Substitutions in a minibinder against a methyl-accepting chemotaxis protein

The target is a bacterial methyl-accepting chemotaxis protein, with this sequence: MSDFFPWKDHYATGIPSIDSQHRRLVGLINELFLAMKEGKGNDILGKVLHDLAAYTKTHFAHEEKLFAEHRYPKAAVHIREHQGLVQQVADVSKDLAAGKPVLTLRVMNLLKDWLNTHILGSDQAYAPFLRERGVQ

The starting binder is: MDRLFEKAMKLLDENEEAEKMFEMLLDIEDDEKAKFMLNQYLKGILKNILKVIKKEEGLSEEEEKEFYKYAKNLIETILGDLEIAKEQRR

Predicted complex (target, then binder):
């Protein structure tokens, strides 16, 4: 039914606060996908970008606070990845506002790449470290 | 078959000619003509994508029918993108 990026058990970091935030990103991805399947993806593109920007503020700040509190060894590399992702969202939003061609399908593919490389890659890498320290 | 829609989106995004056509059509003053031209062009590309998918995976008649539904809706999304870009240029 709603199933392009269904939440899968292996997506979980085992840290409930982080998993809750990751579920929100997966929800945004599915919202855009379903609208595109109905031919209406551009109707919600601005909303999705706005919500994504708000999501990055909340989620990245939460992770960065945890890294500082627990002295995560790879924090600097991870924070640089955050800065790049924030810049990607800012660039797309700027292009859209400037009337430059922004294809909804390209934004969809960007979000998929973000999920696979950052959420399912880099965020999984810190999971054992923070779990051992009791992060909930 | 959400996998078919995902594959169509990826193959279409990788198509440099489609991107160039979209950009050229931004400069056409007659919005309805630009939309018609883009629609016809994208139909051709998605028919070729369907041929690739059929050759790689084989598709039932029902799956082909669903692909055409997905293709129509993907085109409608892209036509909406063109409309927004044209309005913002004005």
């Amino acid at each position: 039914m709603s199933d392009f990026f269904p939440w899968k058990d292996h997506y979980a970091t085992g840290i409930p606060s982080i998993d809750s935030q990751h579920r929100r990103l997966v929800g945004l991805i599915n919202e855009l996908f379903l609208a595109m399947k109905e031919g209406k993806g551009n109707d919600i593109l601005g909303k999705v970008l706005h919500d994504l920007a708000a999501y990055t503020k909340t989620h990245f700040a939460h992770e960065e606070k945890l890294f500082a509190e627990h002295r995560y060894p790879k924090a600097a590399v991870h924070i640089r990845e955050h800065q790049g992702l924030v810049q990607q969202v800012a660039d797309v939003s700027k292009d859209l506002a400037a009337g430059k061609p922004v294809l909804t399908l390209r934004v969809m593919n960007l979000l998929k790449d973000w999920l696979n490389t950052h959420i399912l890659g880099s965020d999984q890498a810190y999971a054992p470290f923070l779990r051992e320290r009791g992060v909930q | 078959m959400d996998r078919l829609f995902e594959k169509a989106m990826k193959l279409l995004d990788e198509n440099e000619e489609a991107e160039k056509m979209f950009e050229m059509l931004l400069d056409i003053e007659d919005d309805e003509k630009a939309k018609f031209m883009l629609n016809q062009y994208l139909k051709g590309i998605l028919k070729n994508i369907l041929k690739v998918i059929k050759k790689e995976e084989g598709l039932s008649e029902e799956e082909e029918k669903e692909f055409y539904k997905y293709a129509k809706n993907l085109i409608e999304t892209i036509l909406g993108d063109l409309e927004i870009a044209k309005e913002q240029r004005r």

All structures and effects on binding here are computed predictions, and none has been tested by experiment.

The binder's Tyr70, in helix 4, rests against the target's Lys37. Is the Tyr70 to Lys mutant predicted to strengthen or weaken binding? It is predicted to weaken it, and the starting design stays. The mutant has no reliably modeled placement on the target, perhaps because it sets one positive charge beside another.

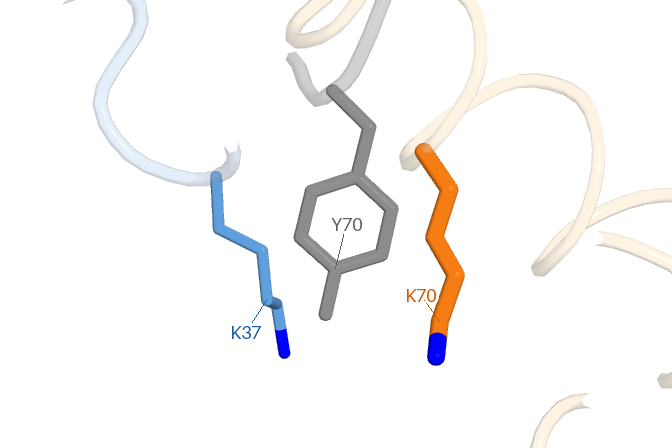
Tyr70 to Lys near the target's Lys37, with the old side chain gray, the new one orange and target residues blue. The close-ups each come from a single predicted structure, whose polar contacts are dashed; some don't hold up in repeat predictions, and the text doesn't count them.

The binder's Met1 makes no lasting target contact, while its Ile84, in helix 4, grazes the target's Asn42 and Leu96. True or false: Met1 to Ser with Ile84 to Lys would boost predicted affinity. True, and both are kept. Lys84 hydrogen bonds to the side chain and backbone of Asn42, which the binder's Asp81 now also touches. Ser1 has no steady contact, so the lysine's polar tip is the likelier cause, though it is not tested alone.

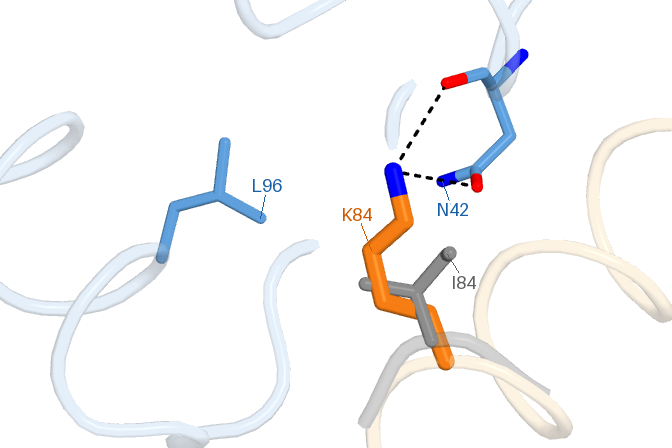
Ile84 to Lys, with the target's Asn42 and Leu96.

In binder helix 4, Asn73 hydrogen bonds to the backbone of the target's Lys37 and lies against Lys37, Glu38 and Gly39. Would ordering Asn73 to Ala give a better binder than the best design so far? Yes, a better one by prediction, and it is carried forward. Ala73 touches only Lys37, so the contacts do not explain the gain. Alanine's preference for helices may contribute.

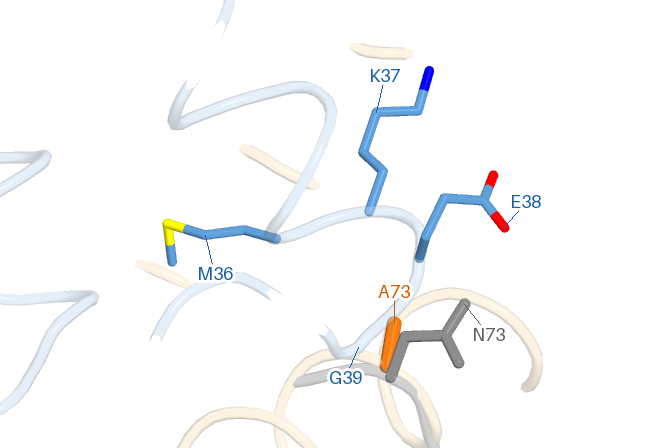
Asn73 to Ala, with the target's Met36, Lys37, Glu38 and Gly39.

The binder's Phe5, in helix 1, sits against the target's Phe33, Met36 and Lys37, and its Ala73 touches Lys37. Its Asp81, in helix 4, hydrogen bonds to the target's Asn42 and Thr104 and touches Leu103. Do Phe5 to Asp, Ala73 to Lys and Asp81 to Val together make a weaker binder? Yes, predicted binding is far weaker, with no dependable complex, and all are dropped. Each could hurt: Asp5 brings charge to a greasy patch, Lys73 may repel Lys37, and valine's side chain cannot hydrogen bond.

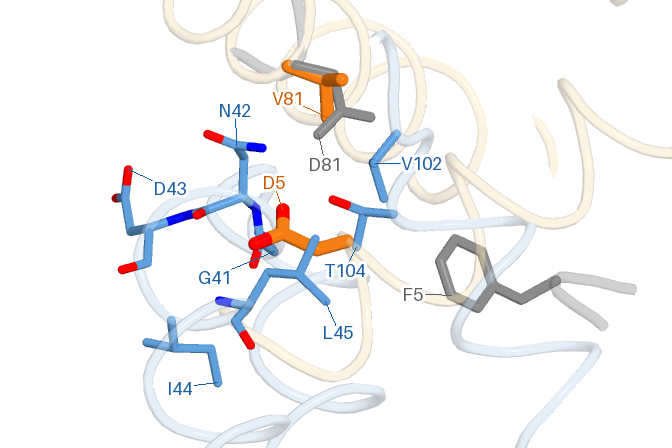
Asp81 to Val and Phe5 to Asp, laid onto the earlier design's pose, with target residues including Asn42, Val102 and Thr104.

The binder's Glu76, in helix 4, touches the target's Gly39, and its Asp81 bonds to Asn42 and Thr104. Is Glu76 to Gln with Asp81 to Gly predicted to strengthen or weaken binding? It is predicted to weaken it greatly, and neither is kept. The binding arrangement becomes uncertain. Glycine erases the aspartate's side-chain bonds and can loosen a helix, making it the stronger suspect.

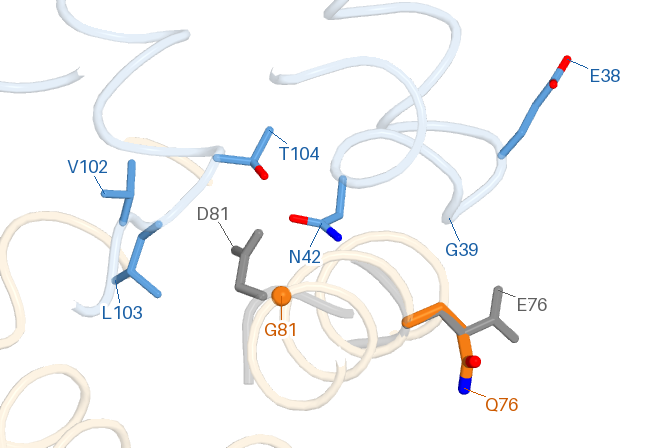
Asp81 to Gly and Glu76 to Gln, with target residues including Gly39, Asn42 and Thr104.

Binder Asp81 reaches both the side chain and the backbone of the target's Thr104, as well as Asn42. True or false: Asp81 to Gln alone would boost predicted affinity. False; it falls sharply, and the aspartate stays. No convincing complex emerges even though glutamine can hydrogen bond, which suggests that the site needs aspartate's short reach, its negative charge or both.

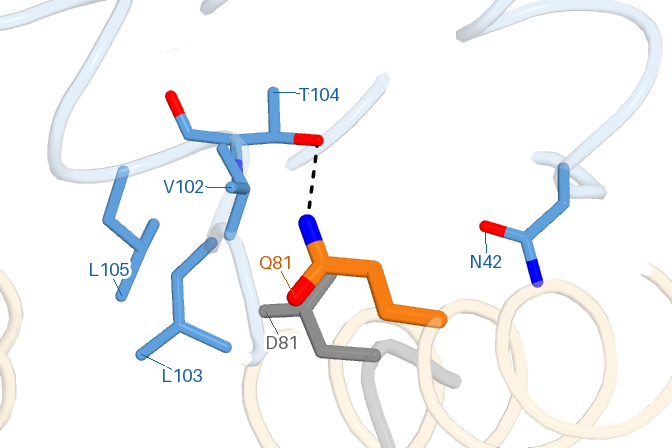
Asp81 to Gln, with the target's Asn42 and Val102 through Leu105.

The binder's Glu19, in helix 2, forms a salt bridge with the target's Arg106. In helix 4, its Thr77 bonds to the target's Gly41 backbone and touches Thr104, while its Gly80 skims Asn42. Would ordering Glu19 to Gln, Thr77 to Leu and Gly80 to Arg give a better binder? No, a far worse one is predicted, with no trustworthy placement, and it is set aside. Losing a charge pair, losing threonine's hydroxyl and crowding the target around Gly41 are all plausible causes.

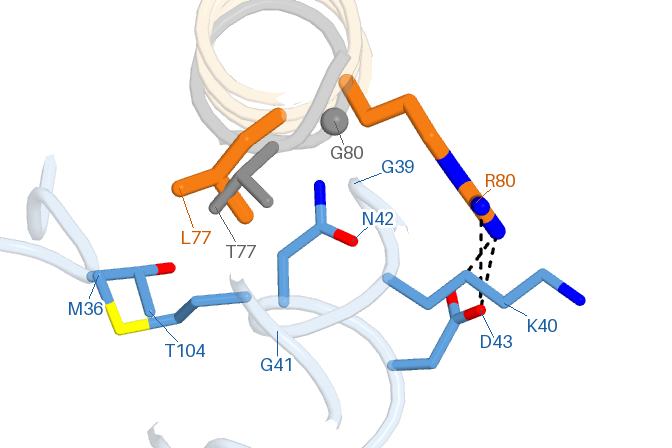
Thr77 to Leu and Gly80 to Arg, with target residues including Gly41, Asn42 and Thr104.

The binder's Ala18, in helix 2, has no consistent contact with the target. Does Ala18 to Leu make a weaker binder? No, a stronger one is predicted, and it becomes the best design so far. Leu18 reaches the target's Leu103, probably covering a nonpolar surface that alanine is too short to meet. Elsewhere, the binder's Arg89 gains a hydrogen bond to the target's Gly99 backbone, while its Gln88 loses one to Leu96.

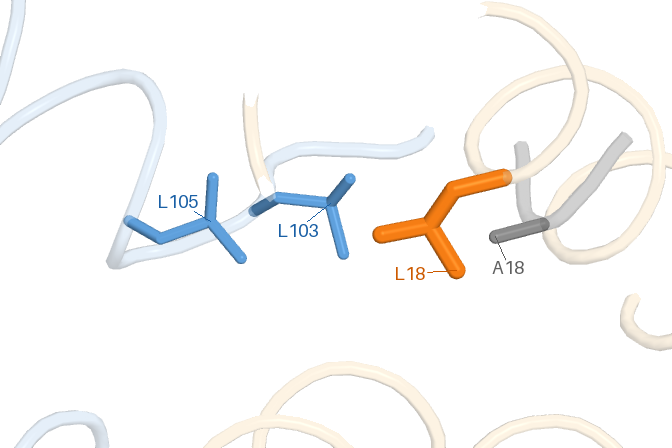
Ala18 to Leu, with the target's Leu103 and Leu105.

Binder Leu18 now lies against the target's Leu103. In helix 4, the binder's Leu74 brushes the target's Met36 and its Gln88 touches Gly99. Is the mutant with Leu18 to Gln, Leu74 to Val and Gln88 to Leu predicted to strengthen or weaken binding? It is predicted to weaken it greatly and is discarded. Leu88 adds contact with the target's Leu96, but Gln18 hardly meets Leu103, Val74 has no steady contact, and the binder's Glu19 loses its bridge to Arg106. Poorer nonpolar packing may be responsible, though no substitution is isolated.

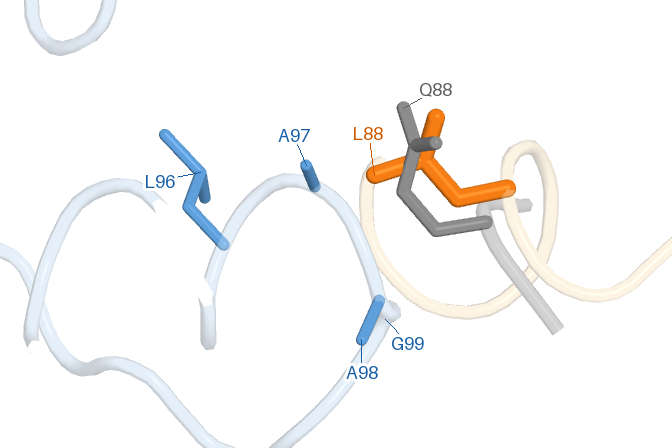
Gln88 to Leu, with the target's Leu96 through Gly99.

In binder helix 1, Leu12 nestles against the target's Leu105. True or false: Leu12 to Phe would boost predicted affinity. False; it goes down, so leucine stays. Phe12 only grazes Leu105 and Arg106, although the backbone of the binder's Asn15 gains a hydrogen bond to Arg106. The rigid ring seems to fit less well than the branched chain.

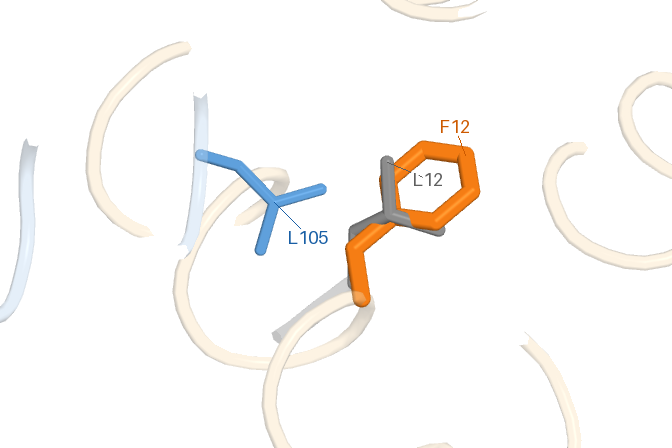
Leu12 to Phe, with the target's Leu105.

In helix 1, the binder's Asp2 touches the target's Phe33 and pairs with Lys37, while its Lys10 has no regular partner. Its Ile78, in helix 4, contacts the target's Leu105. Would ordering Asp2 to Asn, Lys10 to Arg and Ile78 to Thr give a better binder? Yes, a better one is predicted, and all three are kept. Arg10 lies against the target's Asn109 and forms a salt bridge with Asp113. Asn2 retains Phe33 and hydrogen bonds to the target's Lys37 and Asp3 backbone, while Thr78 only brushes Leu103 and Leu105. The new polar links may outweigh the lost bridge and packing, but the credit cannot be divided.

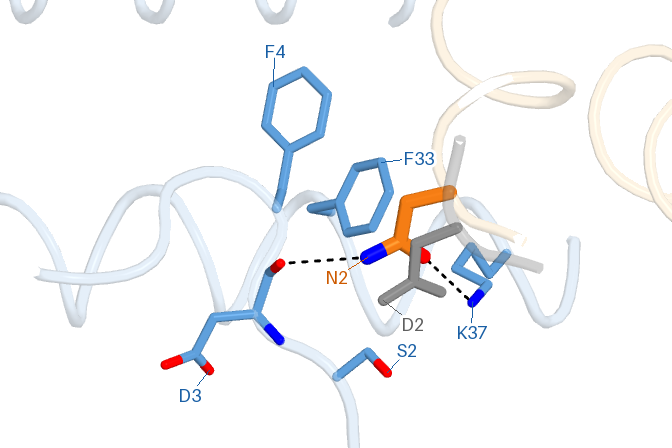
Asp2 to Asn, with target residues including Asp3, Phe33 and Lys37.

The binder's Glu19 pairs with the target's Arg106, and its Gln88 touches Gly99. Does Glu19 to Asp with Gln88 to Lys make a weaker binder? No, predicted binding is about unchanged, and the best design so far stands. Asp19 keeps the salt bridge and Lys88 still touches Gly99, suggesting that either acid can serve Arg106.

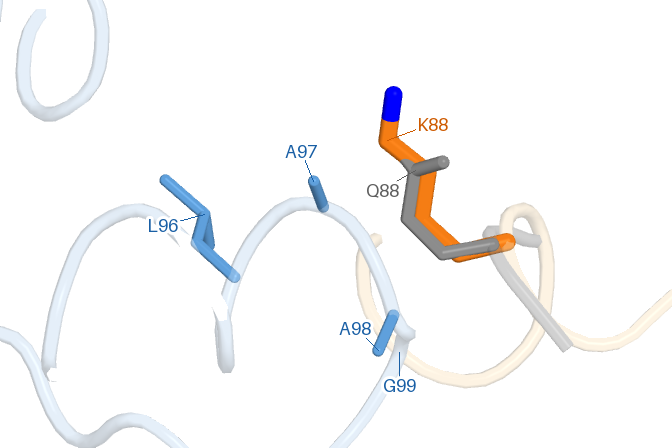
Gln88 to Lys, with the target's Leu96 through Gly99.

The binder's Asp13, in helix 1, touches the target's Leu105, bridges to Arg106 and hydrogen bonds to Asn109. In helix 2, its Phe22 covers the target's Pro101 and Leu103, and its Leu26 meets Pro101. Its Arg89, in helix 4, bonds to the target's Gly99 backbone. Are Asp13 to Glu, Phe22 to Leu, Leu26 to Ala and Arg89 to Lys together predicted to strengthen or weaken binding? Neither; it stays about the same, and none is adopted. Glu13 keeps the Asn109 bond without the bridge, Leu22 keeps both partners, Ala26 scarcely reaches Pro101, and Lys89 touches Gly99 without bonding. New contacts from the binder's Thr77 to the target's Met36 and Gly39 may offset the losses.

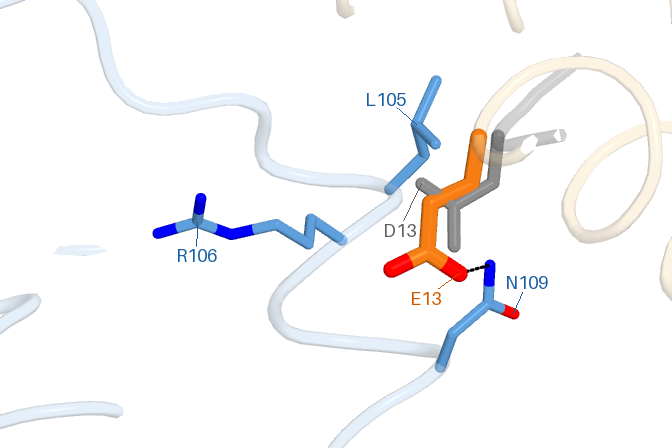
Asp13 to Glu, with the target's Leu105, Arg106 and Asn109.

The binder's Asp13 and Glu19 both form salt bridges with the target's Arg106. True or false: Asp13 to Trp with Glu19 to His would boost predicted affinity. False; it drops, and both acids stay. Trp13 spreads over the target's Leu103, Leu105, Arg106 and Asn109, while His19 just grazes Leu103. Both bridges vanish, along with the hydrogen bond from position 13 to Asn109, and broader packing apparently cannot replace them.

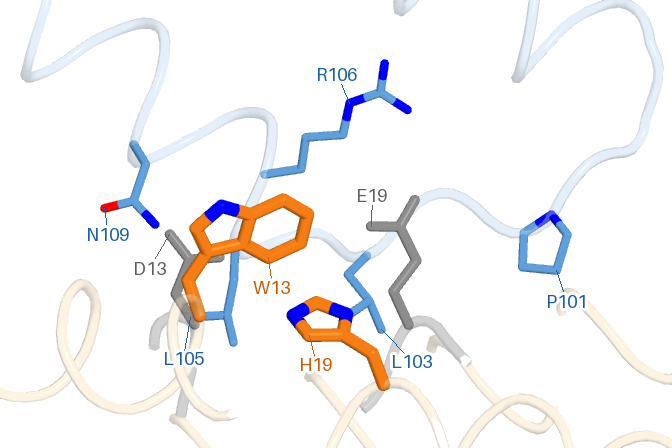
Asp13 to Trp and Glu19 to His, with target residues including Leu103, Arg106 and Asn109.

In binder helix 4, Asp81 bonds to the target's Asn42 and Thr104, and Ala85 lightly touches Gly99 and Lys100. Would ordering Asp81 to Leu with Ala85 to Asn give a better binder? No, a far worse one is predicted, lacking a credible bound arrangement, and it is dropped. Leucine resembles aspartate in shape but cannot make its side-chain hydrogen bonds. That fits the other mutants at position 81, though Asn85 may also contribute.

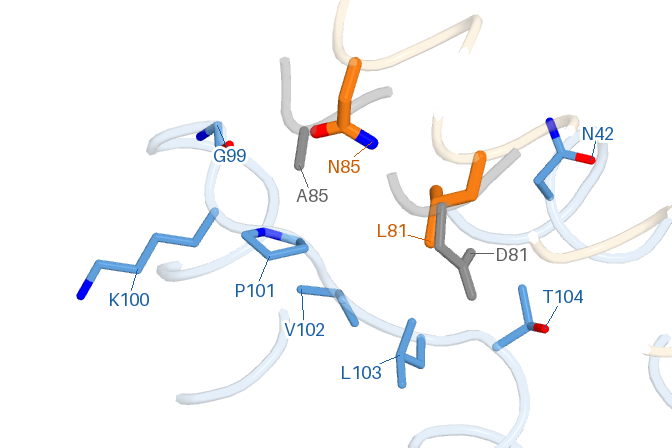
Asp81 to Leu and Ala85 to Asn, with the target's Asn42 and Gly99 through Thr104.

The binder's Phe22 covers the target's Pro101 and Leu103, its Tyr70 rests on Lys37, its Glu76 touches Gly39, and its Arg89 bonds to the Gly99 backbone. Do Phe22 to Met, Tyr70 to Asp, Glu76 to Gln and Arg89 to Asn make a weaker binder? No, a stronger one is predicted, and all four are kept. Asp70 forms a salt bridge with Lys37, which the binder's Asn2 no longer bonds to, while Met22, Gln76 and Asn89 retain their predecessors' partners. The bridge is an appealing explanation, given how Lys70 fared, but it is not isolated. Gln76 being tolerated here also points to Gly81 as the trouble in their earlier pairing.

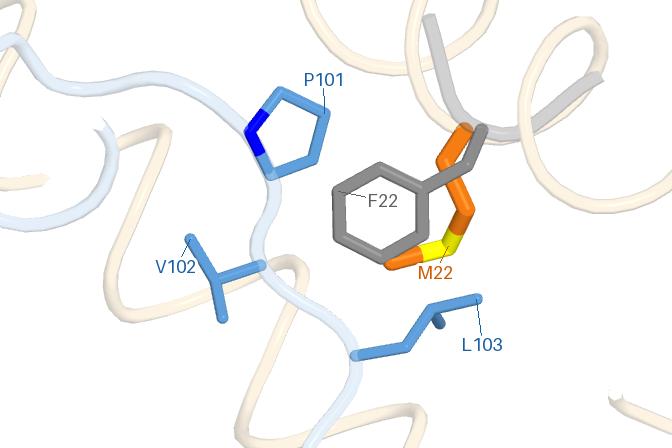
Phe22 to Met, with the target's Pro101, Val102 and Leu103.

This mutant is the best design overall, with a confidently modeled interface and far better predicted binding than the start. Its sequence is: SNRLFEKAMRLLDENEELEKMMEMLLDIEDDEKAKFMLNQYLKGILKNILKVIKKEEGLSEEEEKEFYKDAKALIQTTLGDLEKAKEQNR

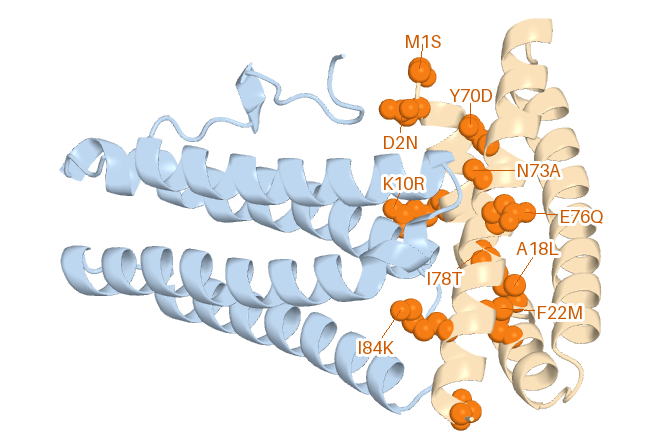
The final complex, with the target pale blue, the binder pale orange and side chains that differ from the start as orange spheres.

The predictions favor, most clearly, aspartate at binder position 81, hydrogen bonded to the target's Asn42 and Thr104, since every mutant that replaces it fares far worse. Nearby, they favor alanine at 73 and, less certainly, lysine at 84 and threonine at 77. The target's nonpolar surfaces are matched by the binder's Phe5 at Phe33 and Met36, Met9 at Met36 and Met108, Leu12 at Leu105, Leu18 at Leu103, and a nonpolar residue at 22 over Pro101 and Leu103.

The favored designs also complement the target's charges, with acids at binder positions 13 and 19 for Arg106, aspartate at 70 for Lys37 and arginine at 10 for Asp113, although this support comes from combined substitutions. The predictions argue against lysine at 70, phenylalanine at 12, giving up both acids beside Arg106 and, most strongly, replacing Asp81.